A Minibinder on the Strand Face of a DUF4410 Domain: Edits Along Two Helices

Target, a DUF4410 domain-containing protein from Betaproteobacteria: MFVAAAVFLTGCASVYVDTATKEVADADIKRPAIPLAATLVFDFQTNGAPNARATQLLKDQVTAQVQKTGIFEIAKGEAAGKAALLTITLNNVLITKDAAQQGFVTGLTFGLAGSAVTDGYICTVTYVPANGSSTVVATAKHAIHTTLGNASAPANAVKSASIEEGVRTMMRQIVANALRDLSTNPQLK
Starting binder, a minibinder of 67 residues: MTSEEIFEILKKRLNEDFKDVPEEKRKAVMPFIKLNFDLMKAGDEPLTEVQYNYLKERFRQFLKKLN

The site on the target combines an oily surface with a few polar and charged groups. Strand residues A13, V15, L94, V117 and L148 offer hydrophobic surface, as do helix residues L57 and I163. Among them sit the polar side chains of T46, N92 and T146 and the acid D119, with R53 and E164 on nearby helices.

The starting binder meets this site with its second and third helices. On helix 2, F32 lies against target G11, C12, A13 and L148, and L39 against L57 and I163. On helix 3, Y54 touches T46, N92 and L94 and hydrogen-bonds to N92 and D119. Further along, E57 rests on L94, R58 forms a salt bridge with D119 and a hydrogen bond to T146, and F62 covers V117, T146 and L148.

All structures and outcomes here are computed; nothing was measured, so real binding remains unknown. Each step edits the reference, meaning the best-ranked design so far, and an edited design replaces it only if it ranks better.

1. The first edit was R58→K, in the middle of binder helix 3. It ranked far better than the starting design and became the reference. The arginine had paired with target D119 and hydrogen-bonded to T146. The lysine kept the salt bridge, gave up the T146 bond and lay against L94 and V117. A likely reason is that lysine retains the positive charge D119 calls for while its carbon chain suits the oily neighbors. Elsewhere, M40 gained contact with T46, and the backbone of D38 gained a hydrogen bond to R53.

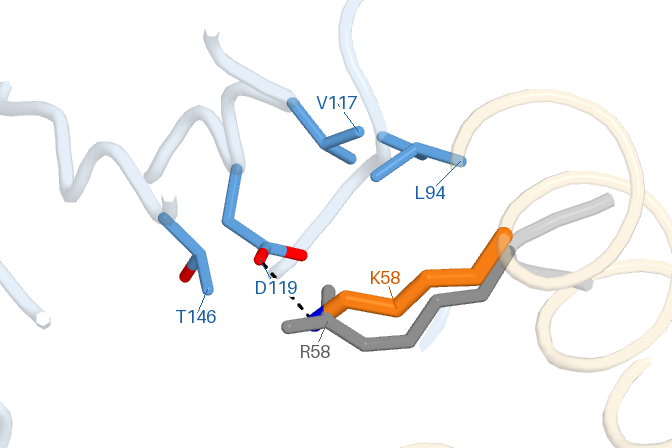
R58→K on the binder, with the old side chain in gray, the new one in orange and target residues L94, V117, D119 and T146 in blue. Each close-up shows one of several predicted models, with close polar atoms joined by dashes; the text goes by what most predictions agree on, which may be fewer bonds.

2. Next came Y54→S, one turn before K58 on helix 3. The calculation strongly disfavored it, and the reference stayed as it was. The tyrosine had touched target T46, N47, N92 and L94 and hydrogen-bonded to N92 and D119. Serine kept only slight contact with T46 and N47, and the binder's modelled position shifted. Serine is probably too small to fill the space left by the aromatic ring.

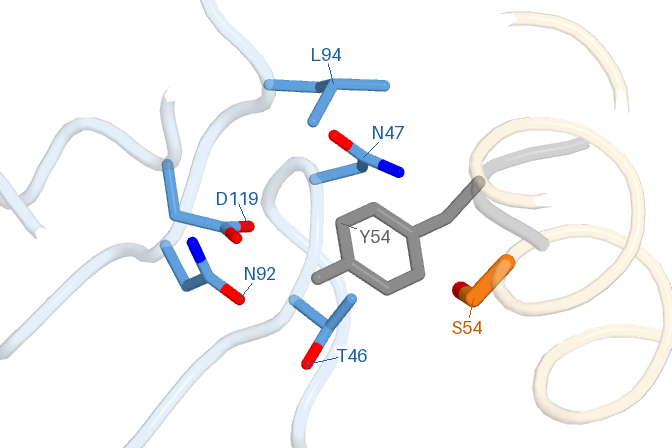
Y54→S on the binder, with target residues T46, N47, N92, L94 and D119.

3. Step 3 joined two helix 3 edits, Y54→M/Q61→Y. The pair ranked far worse, so the reference was kept. Before the change, Y54 held the contacts described in step 2, while Q61 lay against target L94 and V117 and its side chain hydrogen-bonded to the backbone of I95. With both edits in place, the model could not position the binder reliably, so there are no new contacts to interpret. Methionine is oily but lacks tyrosine's hydroxyl, which may have contributed; the two edits cannot be separated.

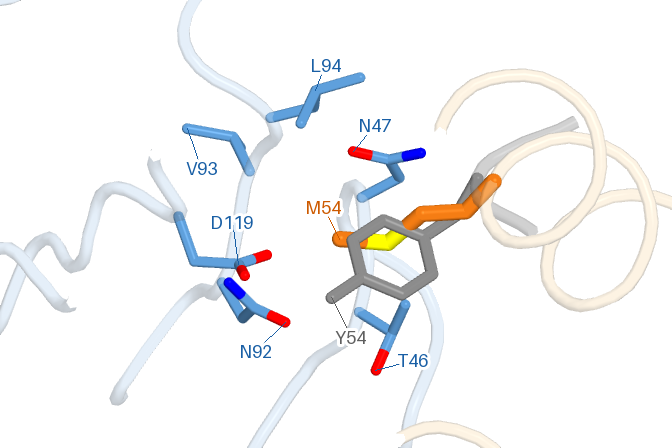
Y54→M on the binder, with target residues T46, N47, N92, V93, L94 and D119.

4. The edit A28→S fell near the start of the binder's contacting stretch of helix 2. Its rank was about level with the reference, which was not replaced. Neither alanine nor serine had a steady contact with the target. The swap adds only a small hydroxyl, so a neutral result is unsurprising.

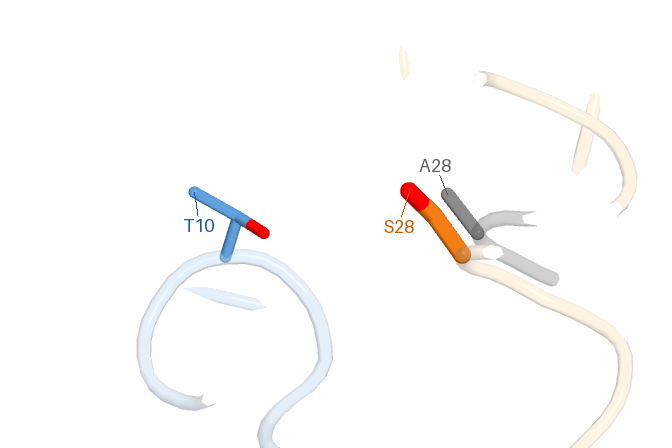
A28→S on the binder, with target residue T10.

5. In step 5 the edit was F62→L, near the end of helix 3. It ranked better, and the leucine was carried forward into a new reference. The phenylalanine had covered target V117, T146 and L148; leucine held V117 and L148 but left T146. Meanwhile F32 on helix 2 exchanged its contact with L148 for contacts with V15, T146 and I163. One plausible reading is that the smaller side chain, still oily, made room for F32 to settle differently.

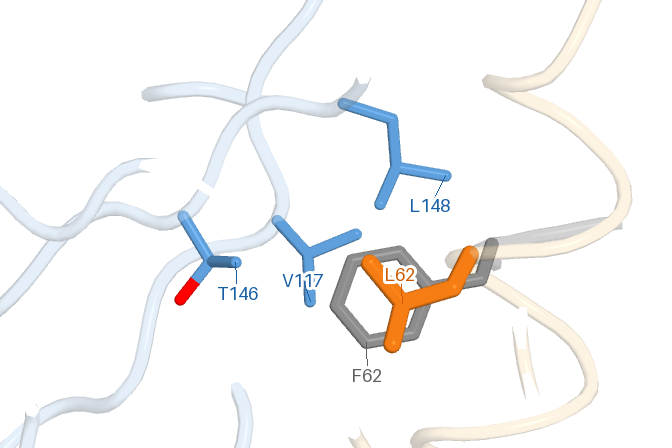
F62→L on the binder, with target residues V117, T146 and L148.

6. Two glutamates were replaced together in E24→Q/E57→R, one on each contacting helix. Predicted binding fell sharply, and the reference was unchanged. E24 had touched target L9, a contact glutamine did not keep. E57 had rested on L94, where arginine made only a faint contact, also grazing N47. F32 lost I163 and K58 lost L94. Reversing the charge at 57, right beside K58, may have been unfavorable, but the paired design cannot show how much each edit contributed.

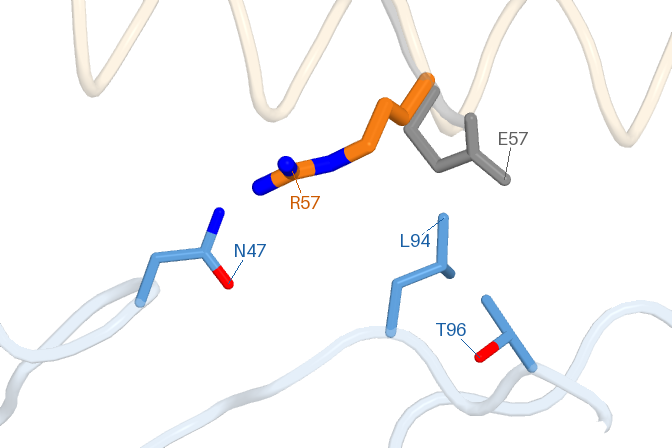
E57→R on the binder, with target residues N47, L94 and T96.

7. V50→I lengthened an oily side chain on helix 3 by one carbon. It made next to no difference to the rank, and the valine stayed in the reference. Both side chains lay against target N47 and A49. The two are alike in shape and character, which fits the flat result.

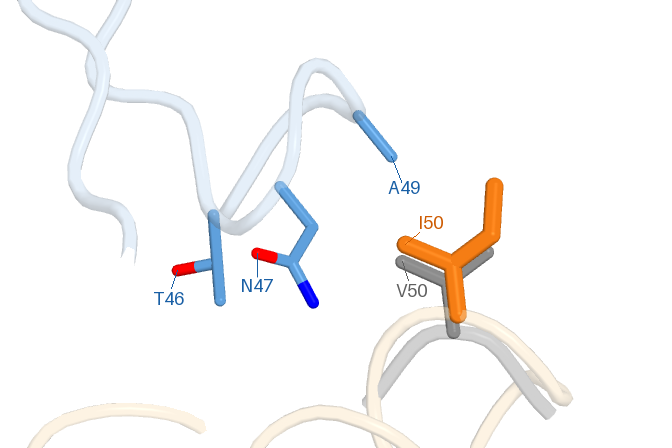
V50→I on the binder, with target residues T46, N47 and A49.

8. The pair A28→V/Y54→S returned to two earlier positions. It ranked worse, leaving the reference in place. A28, which in this reference touched target L9, lost that contact as valine. At 54, serine again made only slight contact with T46 and N47, and the tyrosine's hydrogen bonds to N92 and D119 were gone. Q61 gained T96 and K65 gained V117, evidently without making up the difference. The loss at 54 is the likelier cause, given step 2, though A28→V was not tested alone.

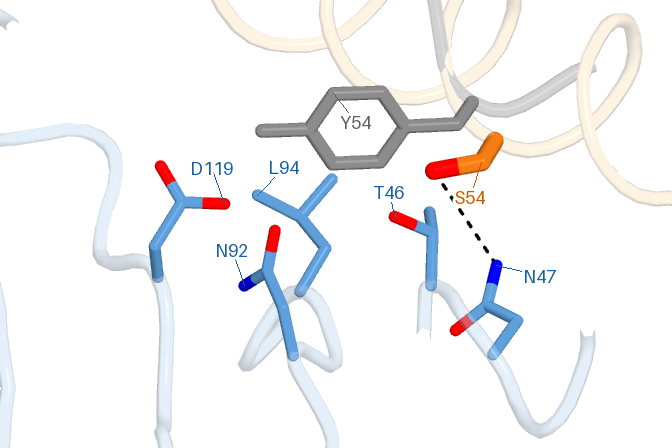
Y54→S on the binder, made alongside A28→V, with target residues T46, N47, N92, L94 and D119.

9. Both edits in F32→I/M40→N lay on helix 2. The predicted effect was negative, and neither was kept. F32 had touched target A13, V15, T146 and I163; isoleucine reached only A13 and L148. M40 had lain against T46, whereas asparagine hydrogen-bonded to N51. Isoleucine's smaller, non-aromatic side chain may cover less of the oily patch, but the share owed to each edit is unknown.

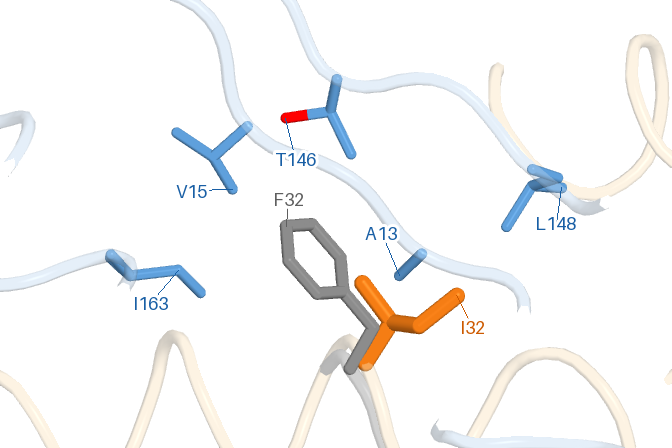
F32→I on the binder, with target residues A13, V15, T146, L148 and I163.

10. E57→D kept the negative charge at position 57 of the binder but shortened the side chain by one carbon. It ranked worse, so the glutamate remained. Glutamate had rested on target L94, and aspartate scarcely reached it. The lost length is the probable reason. Contacts on helix 2 also went: M40 with T46, and the backbone of D38 with R53.

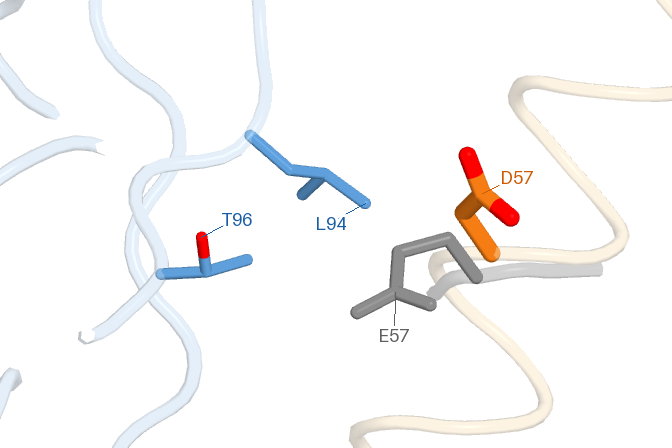
E57→D on the binder, with target residues L94 and T96.

11. With F32→M, the aromatic ring on helix 2 gave way to a flexible oily chain. The design ranked about the same, and the reference was retained. Of the phenylalanine's contacts with target A13, V15, T146 and I163, methionine kept only T146. By contact alone a drop might have been expected, so the contacts do not explain this result.

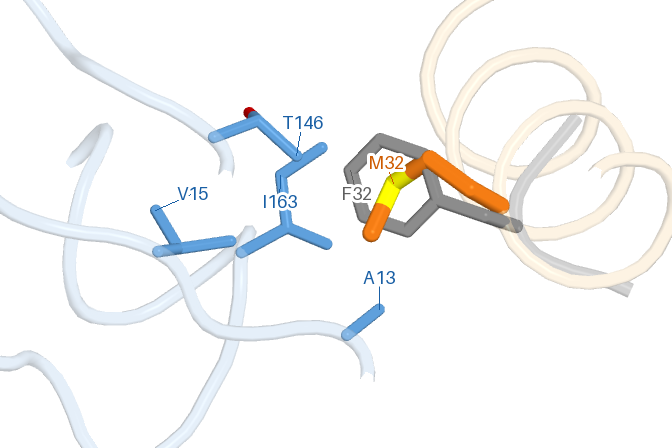
F32→M on the binder, with target residues A13, V15, T146 and I163.

12. The edit K58→E reversed the charge at a position already seen in step 1. It was strongly disfavored by the calculation, and lysine stayed. In the reference, K58 paired with target D119 and lay against L94. With glutamate, no dependable binding position was predicted. Two negative charges facing each other would be expected to repel, which probably accounts for much of the loss.

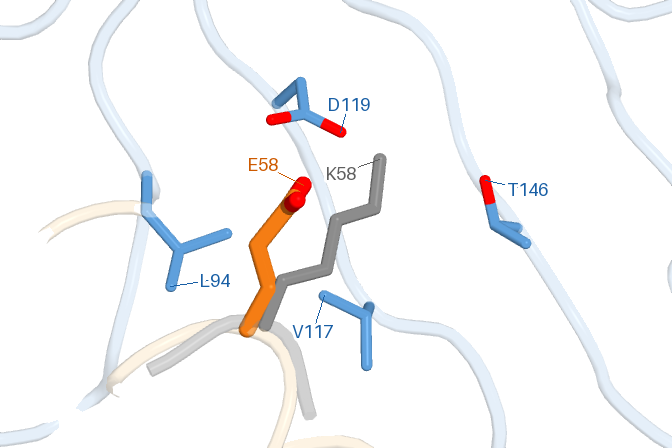
K58→E on the binder, with target residues L94, V117, D119 and T146.

13. K58→R restored the starting residue at 58, now in a binder that carried L62. Computed binding went down by a large margin, and the reference held. Once more the model gave no trustworthy placement. Arginine is positive like lysine, so charge cannot be the explanation, and with no reliable contacts to compare, the cause stays open. The direction does agree with step 1.

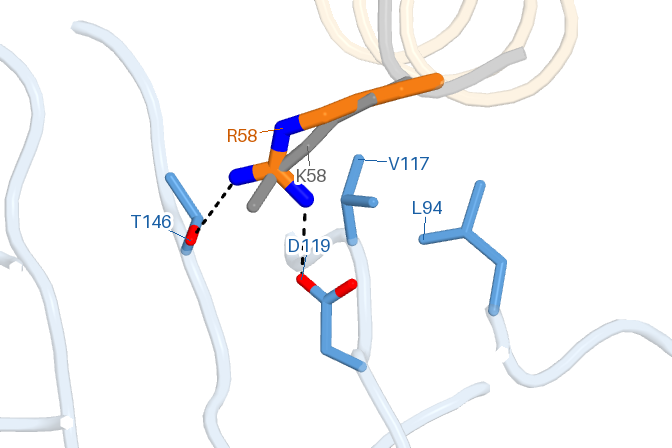
K58→R on the binder, with target residues L94, V117, D119 and T146.

14. Neighboring residues at the end of helix 2 changed together in M40→Q/K41→F. The pair ranked better and became the new reference. M40 had touched target T46; at Q40 it was the backbone that hydrogen-bonded to N51. K41 had made only slight contact with R53, while F41 lay against T46 and N51. L39 gained a contact with L57 and a backbone hydrogen bond to R53, and A42 lost its contact with R53. Exchanging a positive charge near R53 for an aromatic ring may have helped, but the credit belongs to the pair.

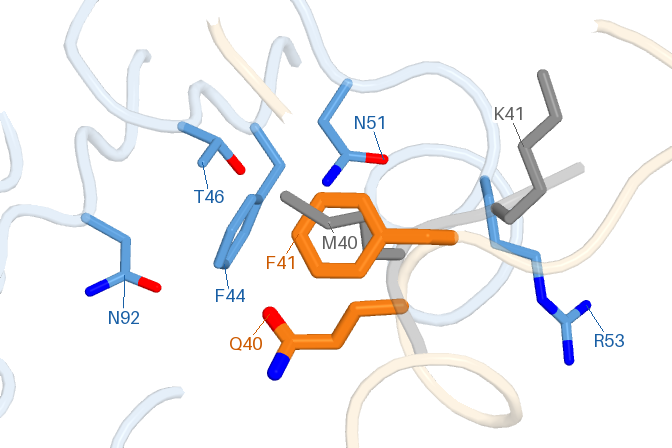
M40→Q/K41→F on the binder, with target residues F44, T46, N51, R53 and N92.

15. D38→N removed a negative charge from helix 2. The rank hardly moved, and aspartate was kept. Both side chains only grazed target R53. With so little contact to begin with, the charge apparently counted for little.

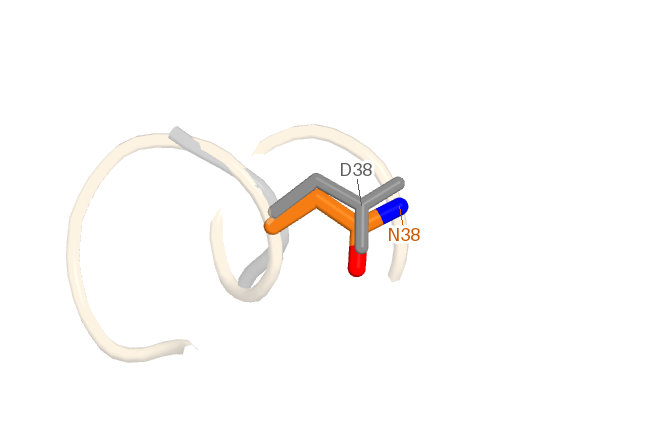
D38→N on the binder, where no target residue is close enough to be drawn.

16. The edits Y54→L/E57→S fell one turn apart on helix 3. Together they ranked far worse, and the reference was not replaced. Y54 had touched target T46, N92 and L94 with hydrogen bonds to N92 and D119, and E57 had lain against L94 and T96. The edited binder could not be placed with confidence. Leucine cannot form the tyrosine's hydrogen bonds and serine is much shorter than glutamate, so either could have hurt.

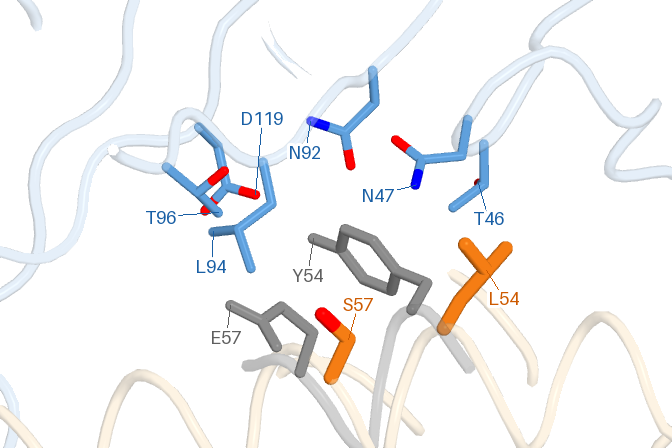
Y54→L/E57→S on the binder, with target residues T46, N47, N92, L94, T96 and D119.

The overall best is therefore the design from step 14, carrying R58→K, F62→L, M40→Q and K41→F. It is predicted to rank far better than the starting binder.

Final binder: MTSEEIFEILKKRLNEDFKDVPEEKRKAVMPFIKLNFDLQFAGDEPLTEVQYNYLKEKFRQLLKKLN

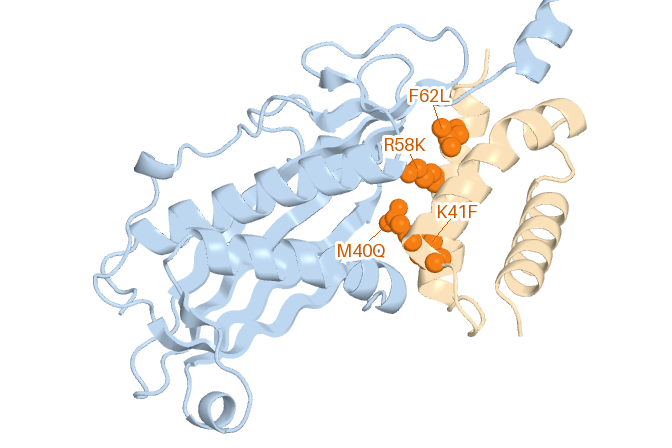
The whole final complex, with the target in pale blue, the binder in pale orange and the side chains that differ from the start as orange spheres.

What this target wants from a binder, as far as the predictions show, is an oily surface with a few well-placed polar groups. The center is helix 3. Position 54 favors tyrosine, which combines an aromatic ring with hydrogen bonds to target N92 and D119. Serine alone was costly there, and methionine and leucine failed in company with other edits. Position 58 favors lysine opposite D119: glutamate has the wrong charge, and arginine ranked far lower despite having the right one. Position 57 favors glutamate over the shorter aspartate, while arginine and serine were tried only in losing pairs.

Around that center, position 62 favors leucine over phenylalanine against V117 and L148. Position 32 accepts phenylalanine or methionine, with isoleucine in doubt because M40→N came with it. Glutamine at 40 and phenylalanine at 41 are favored as a pair. Position 50 takes valine or isoleucine equally well, and small changes at 28 and 38 mattered little. L39, Q61 and K65 also make contacts in the final model, but none was tested alone.

The predictions advise against shrinking the tyrosine at 54, placing an acid opposite D119, or shortening the glutamate at 57. They also warn against judging by contacts alone, since F32→M lost several at no clear cost.